Designing a minibinder for a Planctopirus CheW-like domain-containing protein

Target sequence: MNALHSLDALMNPFRSAAPLFTKAVHLPQAVTPEPYAGLLVHHEHMTVAMENFHKDRVDVEVLDRHLEGPILFRKIILRCSTSGVVVQFGLVRFDLRTVSQQVRDEIMAEETPLGRILINHNLLRHVDLNAILELSLGEELAALMEVPAGTTTYGRLATLFCDHQPAVDLLEVSRPLG

Starting binder: GRLIIRLRNVSPNEPEIIRKAIKIALKVAEDYEGDHSGLDIELLPYRPAPKKYYAQVILGNELHIKEIR

Backbone model:
Amino acid sequence: MNALHSLDALMNPFRSAAPLFTKAVHLPQAVTPEPYAGLLVHHEHMTVAMENFHKDRVDVEVLDRHLEGPILFRKIILRCSTSGVVVQFGLVRFDLRTVSQQVRDEIMAEETPLGRILINHNLLRHVDLNAILELSLGEELAALMEVPAGTTTYGRLATLFCDHQPAVDLLEVSRPLG
Amino acid sequence: GRLIIRLRNVSPNEPEIIRKAIKIALKVAEDYEGDHSGLDIELLPYRPAPKKYYAQVILGNELHIKEIR
Repeated sequence: MNALHSLDALMNPFRSAAPLFTKAVHLPQAVTPEPYAGLLVHHEHMTVAMENFHKDRVDVEVLDRHLEGPILFRKIILRCSTSGVVVQFGLVRFDLRTVSQQVRDEIMAEETPLGRILINHNLLRHVDLNAILELSLGEELAALMEVPAGTTTYGRLATLFCDHQPAVDLLEVSRPLG
Repeated sequence: GRLIIRLRNVSPNEPEIIRKAIKIALKVAEDYEGDHSGLDIELLPYRPAPKKYYAQVILGNELHIKEIR
């Protein structure tokens, strides 16, 4: 059981000032509350799930990025196109060696959500749901999601598999929905 | 479960900060409803020098991140 270690590994490149979360609890999938269970406990990419749930298209915004050799780390949000509401926060670790230069160029353009790029190129084989987390939002994320610091929300750790290997490790955090 | 404290950019020669982190961890343990035993302190050597210090306290399935003063 390494969910909290996996979470720390994703946060580590972005430890600059204040923590992203003040508390994280690894939950069994079966006790994940609705509507978060429907939104997070599945094997699809989150862009589609967020668009279906919020009835709006979502745009990706890259808040920060860090490249260590061939490994790309990103801090991102998804924002609804019409409402302007931030509906998801994400941390990404992507081994760029697992994809072609054309795919790398699209990723580095920062215009299209990662899962959508992989699907468009027929690269995404499956999504493993690794863990569900209950999270207490730090000040930065709470401000982005327009809630008080310490507000509880839920997220997941997932791995995207491209062809024969794990390519992308993700933290995907829903805005608070209650 | 084990009570683990992870500290970044904290030197072994900074016993005041380590002592404060231990107090934070023990308070987390007081509020924890499960069993806990032992205390492990992990010093993670990173640069540059931080403006603030944070203790990562791991206990059971919970991670708590608390500012040290």

The site on this CheW-like protein comprised a helix carrying L4, D8 and N12, a loop including R15 to P19, and a strand from T22 to H26. The binder's fourth strand paired with that target strand, while side chains elsewhere on the binder reached the helix and loop. All structures and effects on binding described here came from computation, not experiment.

1. The starting design was the first baseline, and the first trial changed it by Y46->N, E62->F and H64->W. Binder Y46 had grazed target N12, while E62 and H64 lay against target V25 and K23, respectively. The combination was predicted to impair binding. N46 made no lasting contact, and both new rings leaned on target K23, with F62 also covering V25. Losing an acid near that lysine may have outweighed the added packing.

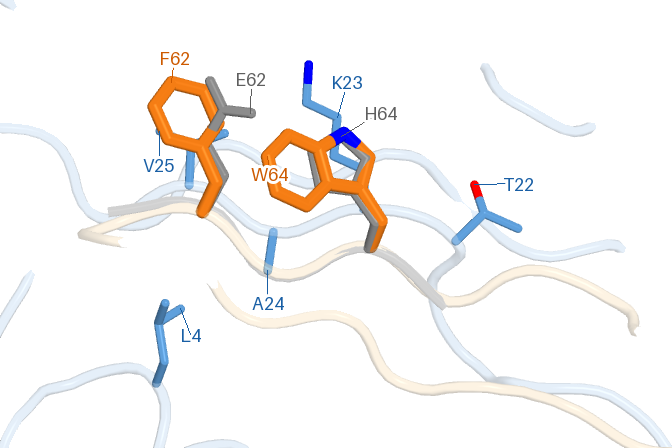
E62->F and H64->W beside target K23 and V25, with old side chains gray, new ones orange and target residues blue. Dashes in these pictures mark polar contacts in a single prediction; some don't hold up in repeat predictions, and the text doesn't count them.

2. Y46->A and E62->K again altered the binder residues next to target N12 and V25. Predicted binding was severely impaired, and the binder could not be placed reliably. Repulsion between K62 and target K23 was one possible cause, inseparable from the loss of the tyrosine.

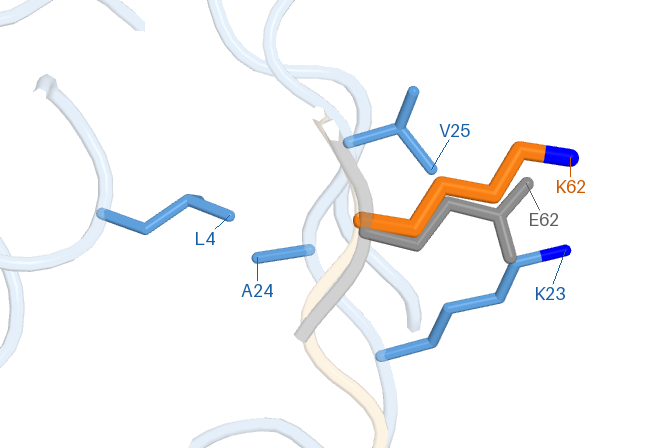
E62->K near target K23, A24 and V25.

3. A21->G in the binder's first helix and G38->D in a loop involved positions with no persistent target contact. Predicted binding was essentially unchanged, so the baseline stayed. Neither new residue engaged the target, although binder R6 settled against target D8, and binder I58 against target L4 and D8.

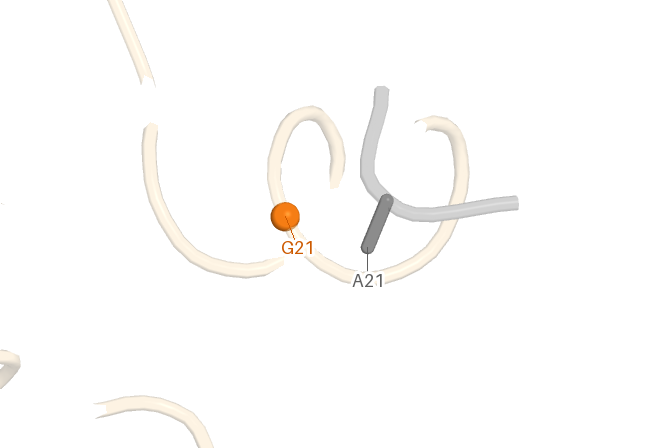
A21->G, with no target residue close enough to show.

4. H64->Y replaced the histidine resting on target K23. This made no appreciable difference to modelled binding and was not kept. Tyrosine lay against the same lysine, suggesting that either ring could cover its aliphatic stem.

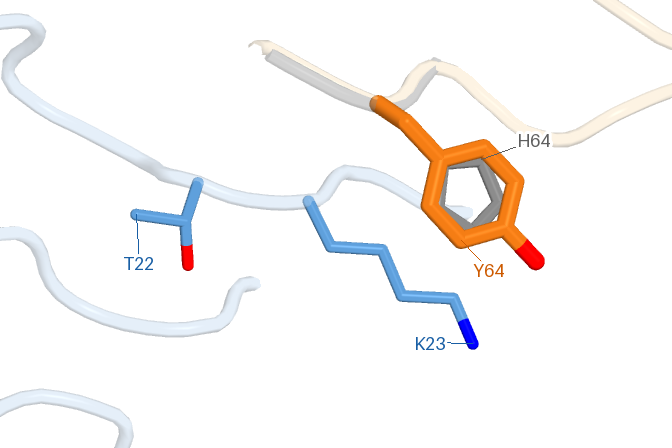
H64->Y beside target T22 and K23.

5. Y54->W was paired with L63->M. Binder Y54 had touched target A17 and P19, hydrogen-bonding to the A17 backbone, and L63 had packed against target L4 and A24. Predicted binding held level, and the baseline stood. W54 kept the hydrogen bond and covered target A18 and P19; M63 still met target L4 and paired with the A24 backbone. Both seemed adequate substitutes.

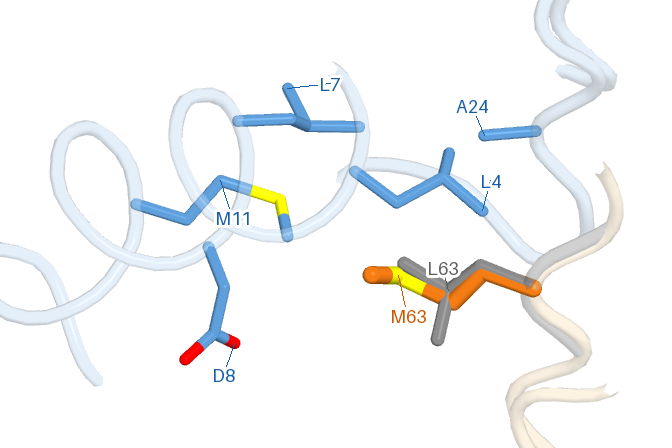
L63->M among target L4, L7, M11 and A24.

6. The next trial combined R8->Q, A21->G and P48->A. Only R8 had engaged the target, forming a salt bridge to its D8 and a hydrogen bond to its N12 while lying against its positively charged R15. The set was predicted to improve binding and became the baseline. None of the new residues made steady contact, and binder Y54 let go of target A17. Relief of repulsion between the arginines was plausible, though the effect of R8->Q was not isolated.

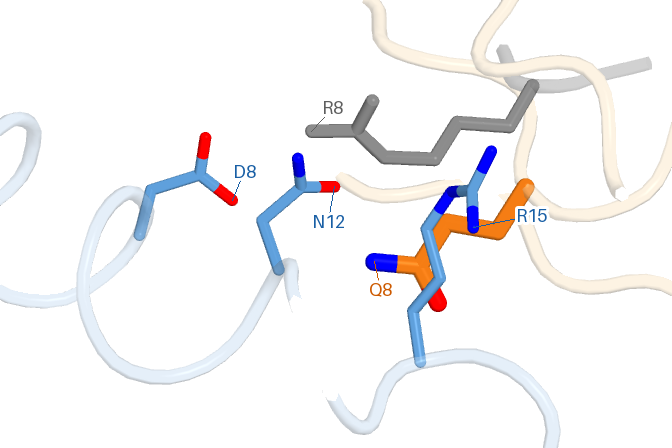
R8->Q near target D8, N12 and R15.

7. Q56->M and I65->P followed. Binder Q56 had hydrogen-bonded to target D8, while I65 touched target P19 and paired with the T22 backbone. Together they impaired predicted binding. M56 merely rested against target D8, and P65 touched target P19 and T22 without the backbone bond. Proline lacks an amide hydrogen, so the strand pairing probably suffered.

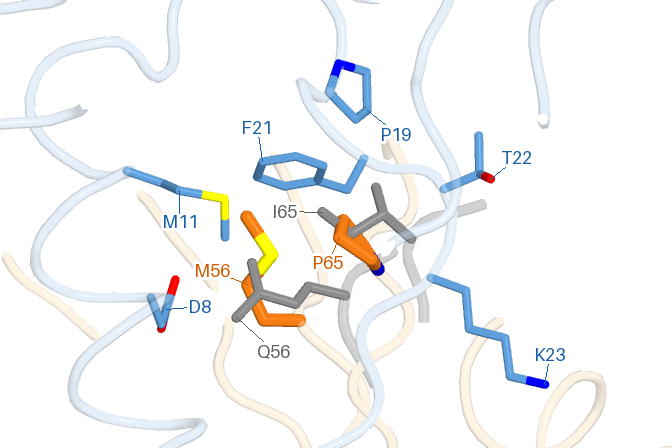
I65->P and Q56->M with target D8, P19 and T22.

8. I4->K, Q56->L and E62->D changed residues that had, respectively, brushed target H5, bonded to target D8 and leaned on target V25. A large impairment of binding was predicted. K4 still only skimmed H5, and L56 and D62 made just glancing contacts. Leucine could not replace the hydrogen bond, and aspartate was perhaps too short to pack well.

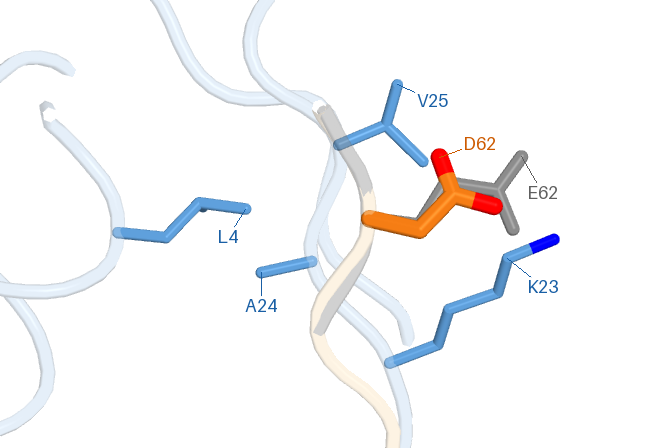
E62->D beside target L4, K23, A24 and V25.

9. G38->D and L39->D, in a binder loop without steady target contact, accompanied H64->Y at the position touching target K23. The trio was predicted to impair binding greatly. Y64 kept its contact and neither aspartate gained one, so the interface offered little explanation. Since the other changes had been tolerated earlier, suspicion fell on L39->D, which may have disturbed the binder's fold.

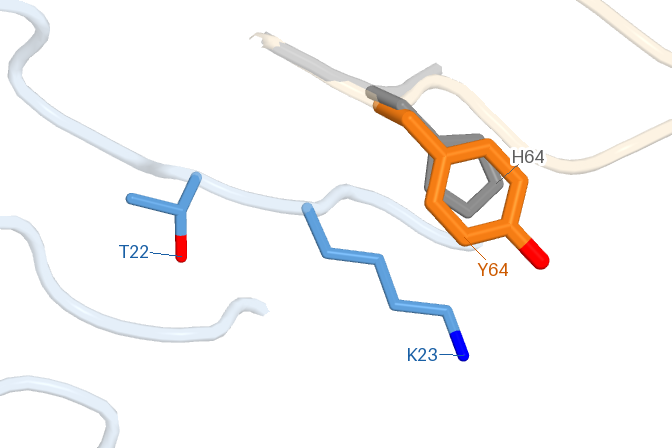
H64->Y alongside target T22 and K23.

10. I4->V, E62->D and L63->M were tried together. Binder I4 had grazed target H5, while E62 and L63 sat against target V25 and L4. Modelled binding was sharply impaired, with no dependable arrangement of the complex. M63 had been tolerated before, whereas D62 also featured in trial 8, making the aspartate a suspect without proving it responsible.

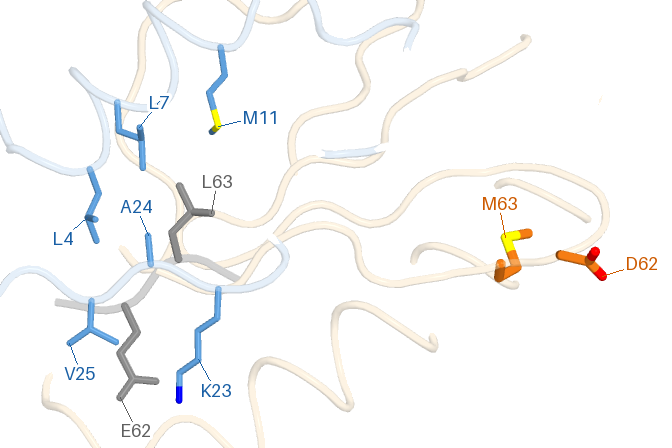
L63->M and E62->D, overlaid on the earlier design's pose, near target L4, M11 and V25.

11. E33->K reversed a charge in a binder loop that had no stable contact with the target. Computed binding stayed about the same, and the change was dropped. The lysine found no partner either, consistent with a position outside the interface.

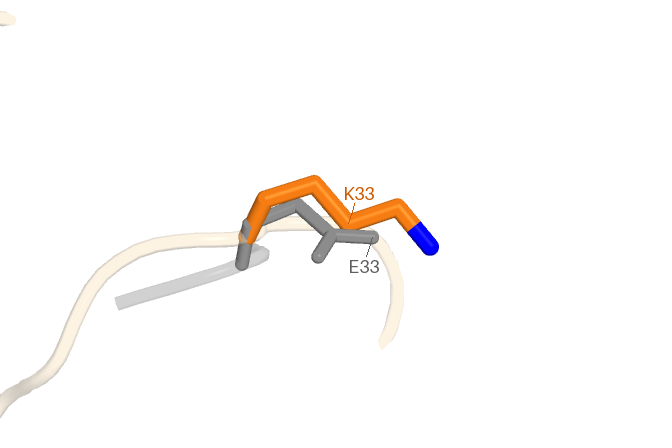
E33->K, with no target residue near enough to draw.

12. Y54->T and Q56->E replaced the ring on target P19 and the amide bonded to target D8. The pair was predicted to impair binding heavily, and no trustworthy binding geometry emerged. Glutamate would probably repel the aspartate it faced, and threonine would cover less of the proline.

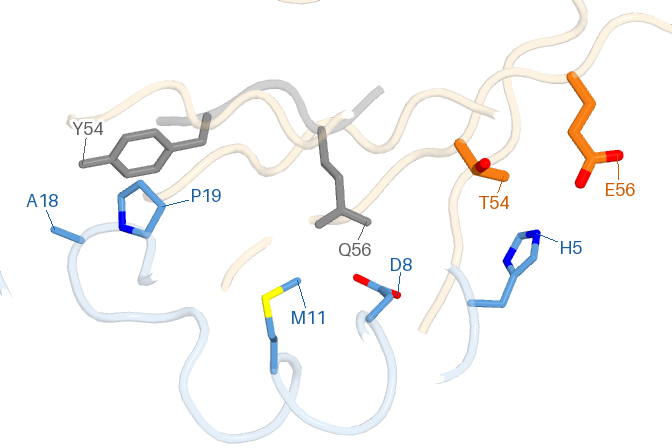
Y54->T and Q56->E, superimposed on the earlier design's pose, with target D8, A18 and P19.

13. Y54->D, E62->G and I65->L altered the binder's contacts with target P19, V25 and T22. Here too, predicted binding was much impaired. The binder's position was too uncertain to assign contacts, but losing an aromatic ring and putting flexible glycine into the pairing strand were both plausible costs.

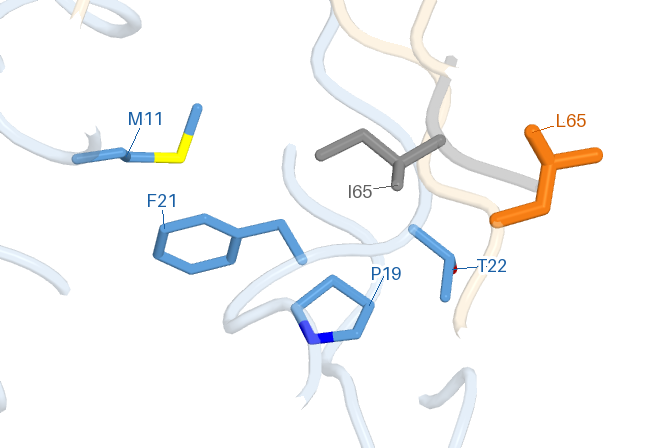
I65->L, placed on the earlier design's pose, near target P19, F21 and T22.

14. R6->K exchanged the arginine salt-bridged to target D8 for another basic residue. On its own, it was predicted to improve binding, and it entered the baseline. Lysine preserved the bridge, and binder I58 gained packing against target H5. The smaller side chain may have let the sheet sit more snugly on the helix.

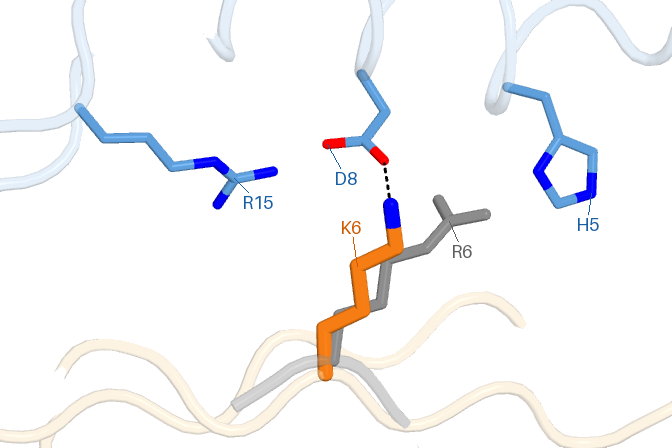
R6->K with target H5, D8 and R15.

15. L63->V shortened the residue that touched target L4 and paired with the A24 backbone. This single change strongly impaired predicted binding. Valine kept the pairing and rested on target A24 but no longer reached L4. Binder I58 also lost target L4 and H5, and binder Q56 lost its bond to target D8, suggesting that leucine's reach helped seat the whole helix.

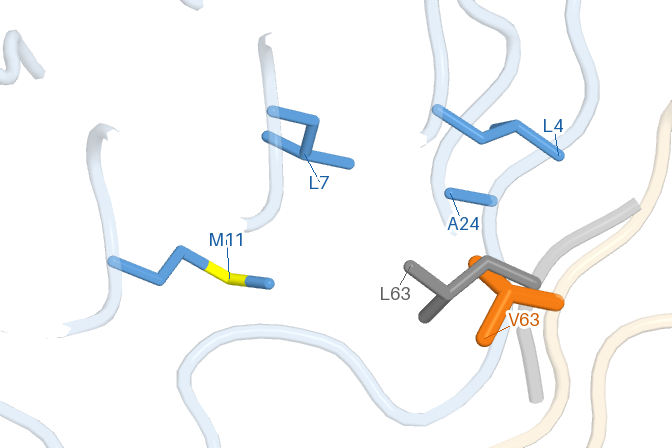
L63->V among target L4, L7, M11 and A24.

16. L63->I replaced the same leucine, lying against target L4, with its isomer. Binding was predicted to be impaired, though less than with valine. Isoleucine retained that contact and the backbone pairing, yet binder I58 again came away from target L4 and H5. Branching next to the backbone, shared by valine and isoleucine but absent from leucine and methionine, apparently fitted poorly.

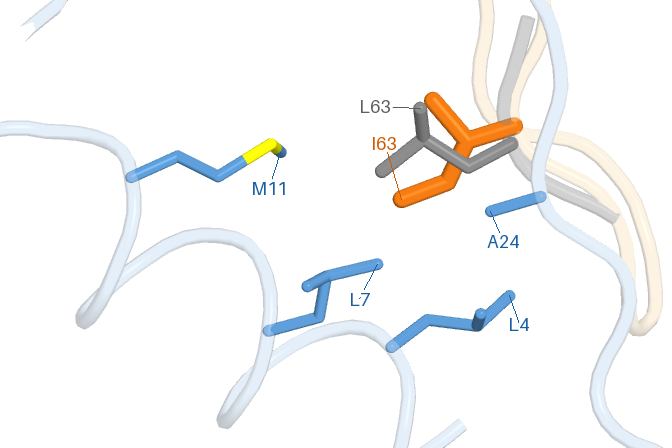
L63->I beside target L4, L7, M11 and A24.

17. P15->K in the binder's first helix and K51->N in a loop changed residues lacking steady target contacts. The pair was predicted to improve binding greatly and became the baseline. Neither new residue engaged the target, but binder Q8 gained a hydrogen bond to target N12, and binder E42 bonded to and packed against target H5. Meanwhile, the bridge from binder K6 to target D8 disappeared, as did some packing on the target loop. An indirect shift in the fold was possible, but the contacts did not establish the cause.

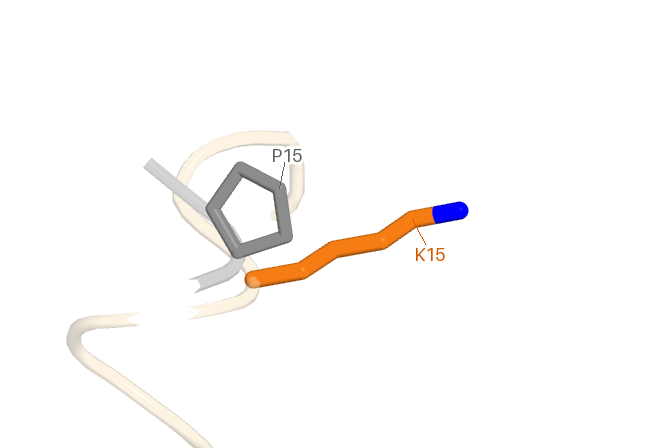
P15->K, with no target residue within drawing distance.

18. P45->I and A48->P both lay in the binder's second strand, where P45 had no regular partner and A48 touched target S16. Predicted binding was little altered, and neither change was kept. P48 still met S16 and I45 stayed unengaged, suggesting tolerant positions, although binder Q8 lost hydrogen bonds to target N12 and R15.

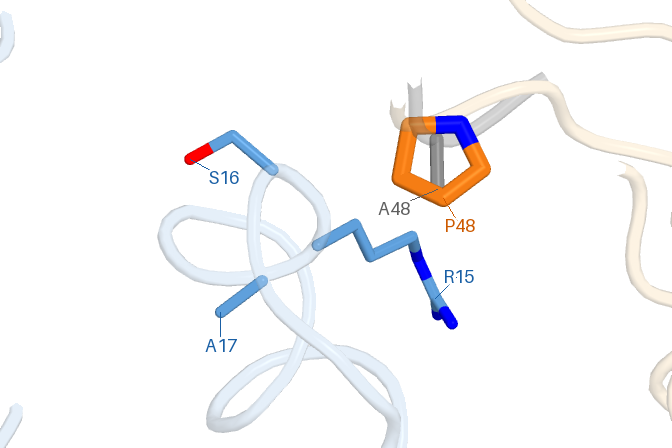
A48->P near target R15, S16 and A17.

The best design came from trial 17 and carried R6->K, R8->Q, P15->K, A21->G, P48->A and K51->N. Its interface was modelled with confidence, and its predicted binding was greatly improved over the start.

Final binder: GRLIIKLQNVSPNEKEIIRKGIKIALKVAEDYEGDHSGLDIELLPYRAAPNKYYAQVILGNELHIKEIR

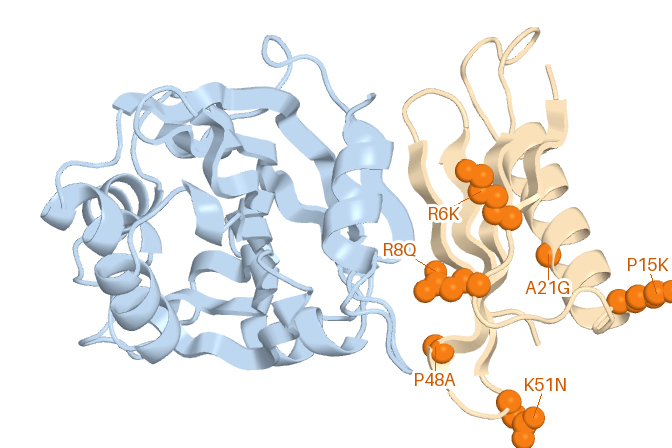
The whole final complex, with the target pale blue, the binder pale orange and side chains that differ from the start as orange spheres.

The predictions favored a binder that extended the target's strand, with the backbones of binder N61, L63 and I65 bonding to target H26, A24 and T22. The clearest side-chain preference was at binder position 63, where leucine met target L4 and M11 and both beta-branched replacements impaired predicted binding. Glutamate at 62, against target V25, and isoleucine at 65, against target P19, seemed worth preserving, although their replacements always came with other changes. Position 64 accepted histidine or tyrosine over target K23.

Toward the target's helix and loop, the predictions favored an aromatic ring at binder position 54 over target P19, glutamine at 56 bonding to target D8 and R15, and lysine over arginine at 6. Neutral glutamine at 8 appeared to suit target N12 and R15, while binder E42 engaged target H5. On the more tentative evidence of combined changes, the things to avoid were arginine crowding target R15, an acid or a hydrophobe at 56, proline or glycine in the pairing strand, and aspartate at 39. Positions outside the interface also deserved attention, since a large predicted gain came from changes that made no steady target contact themselves.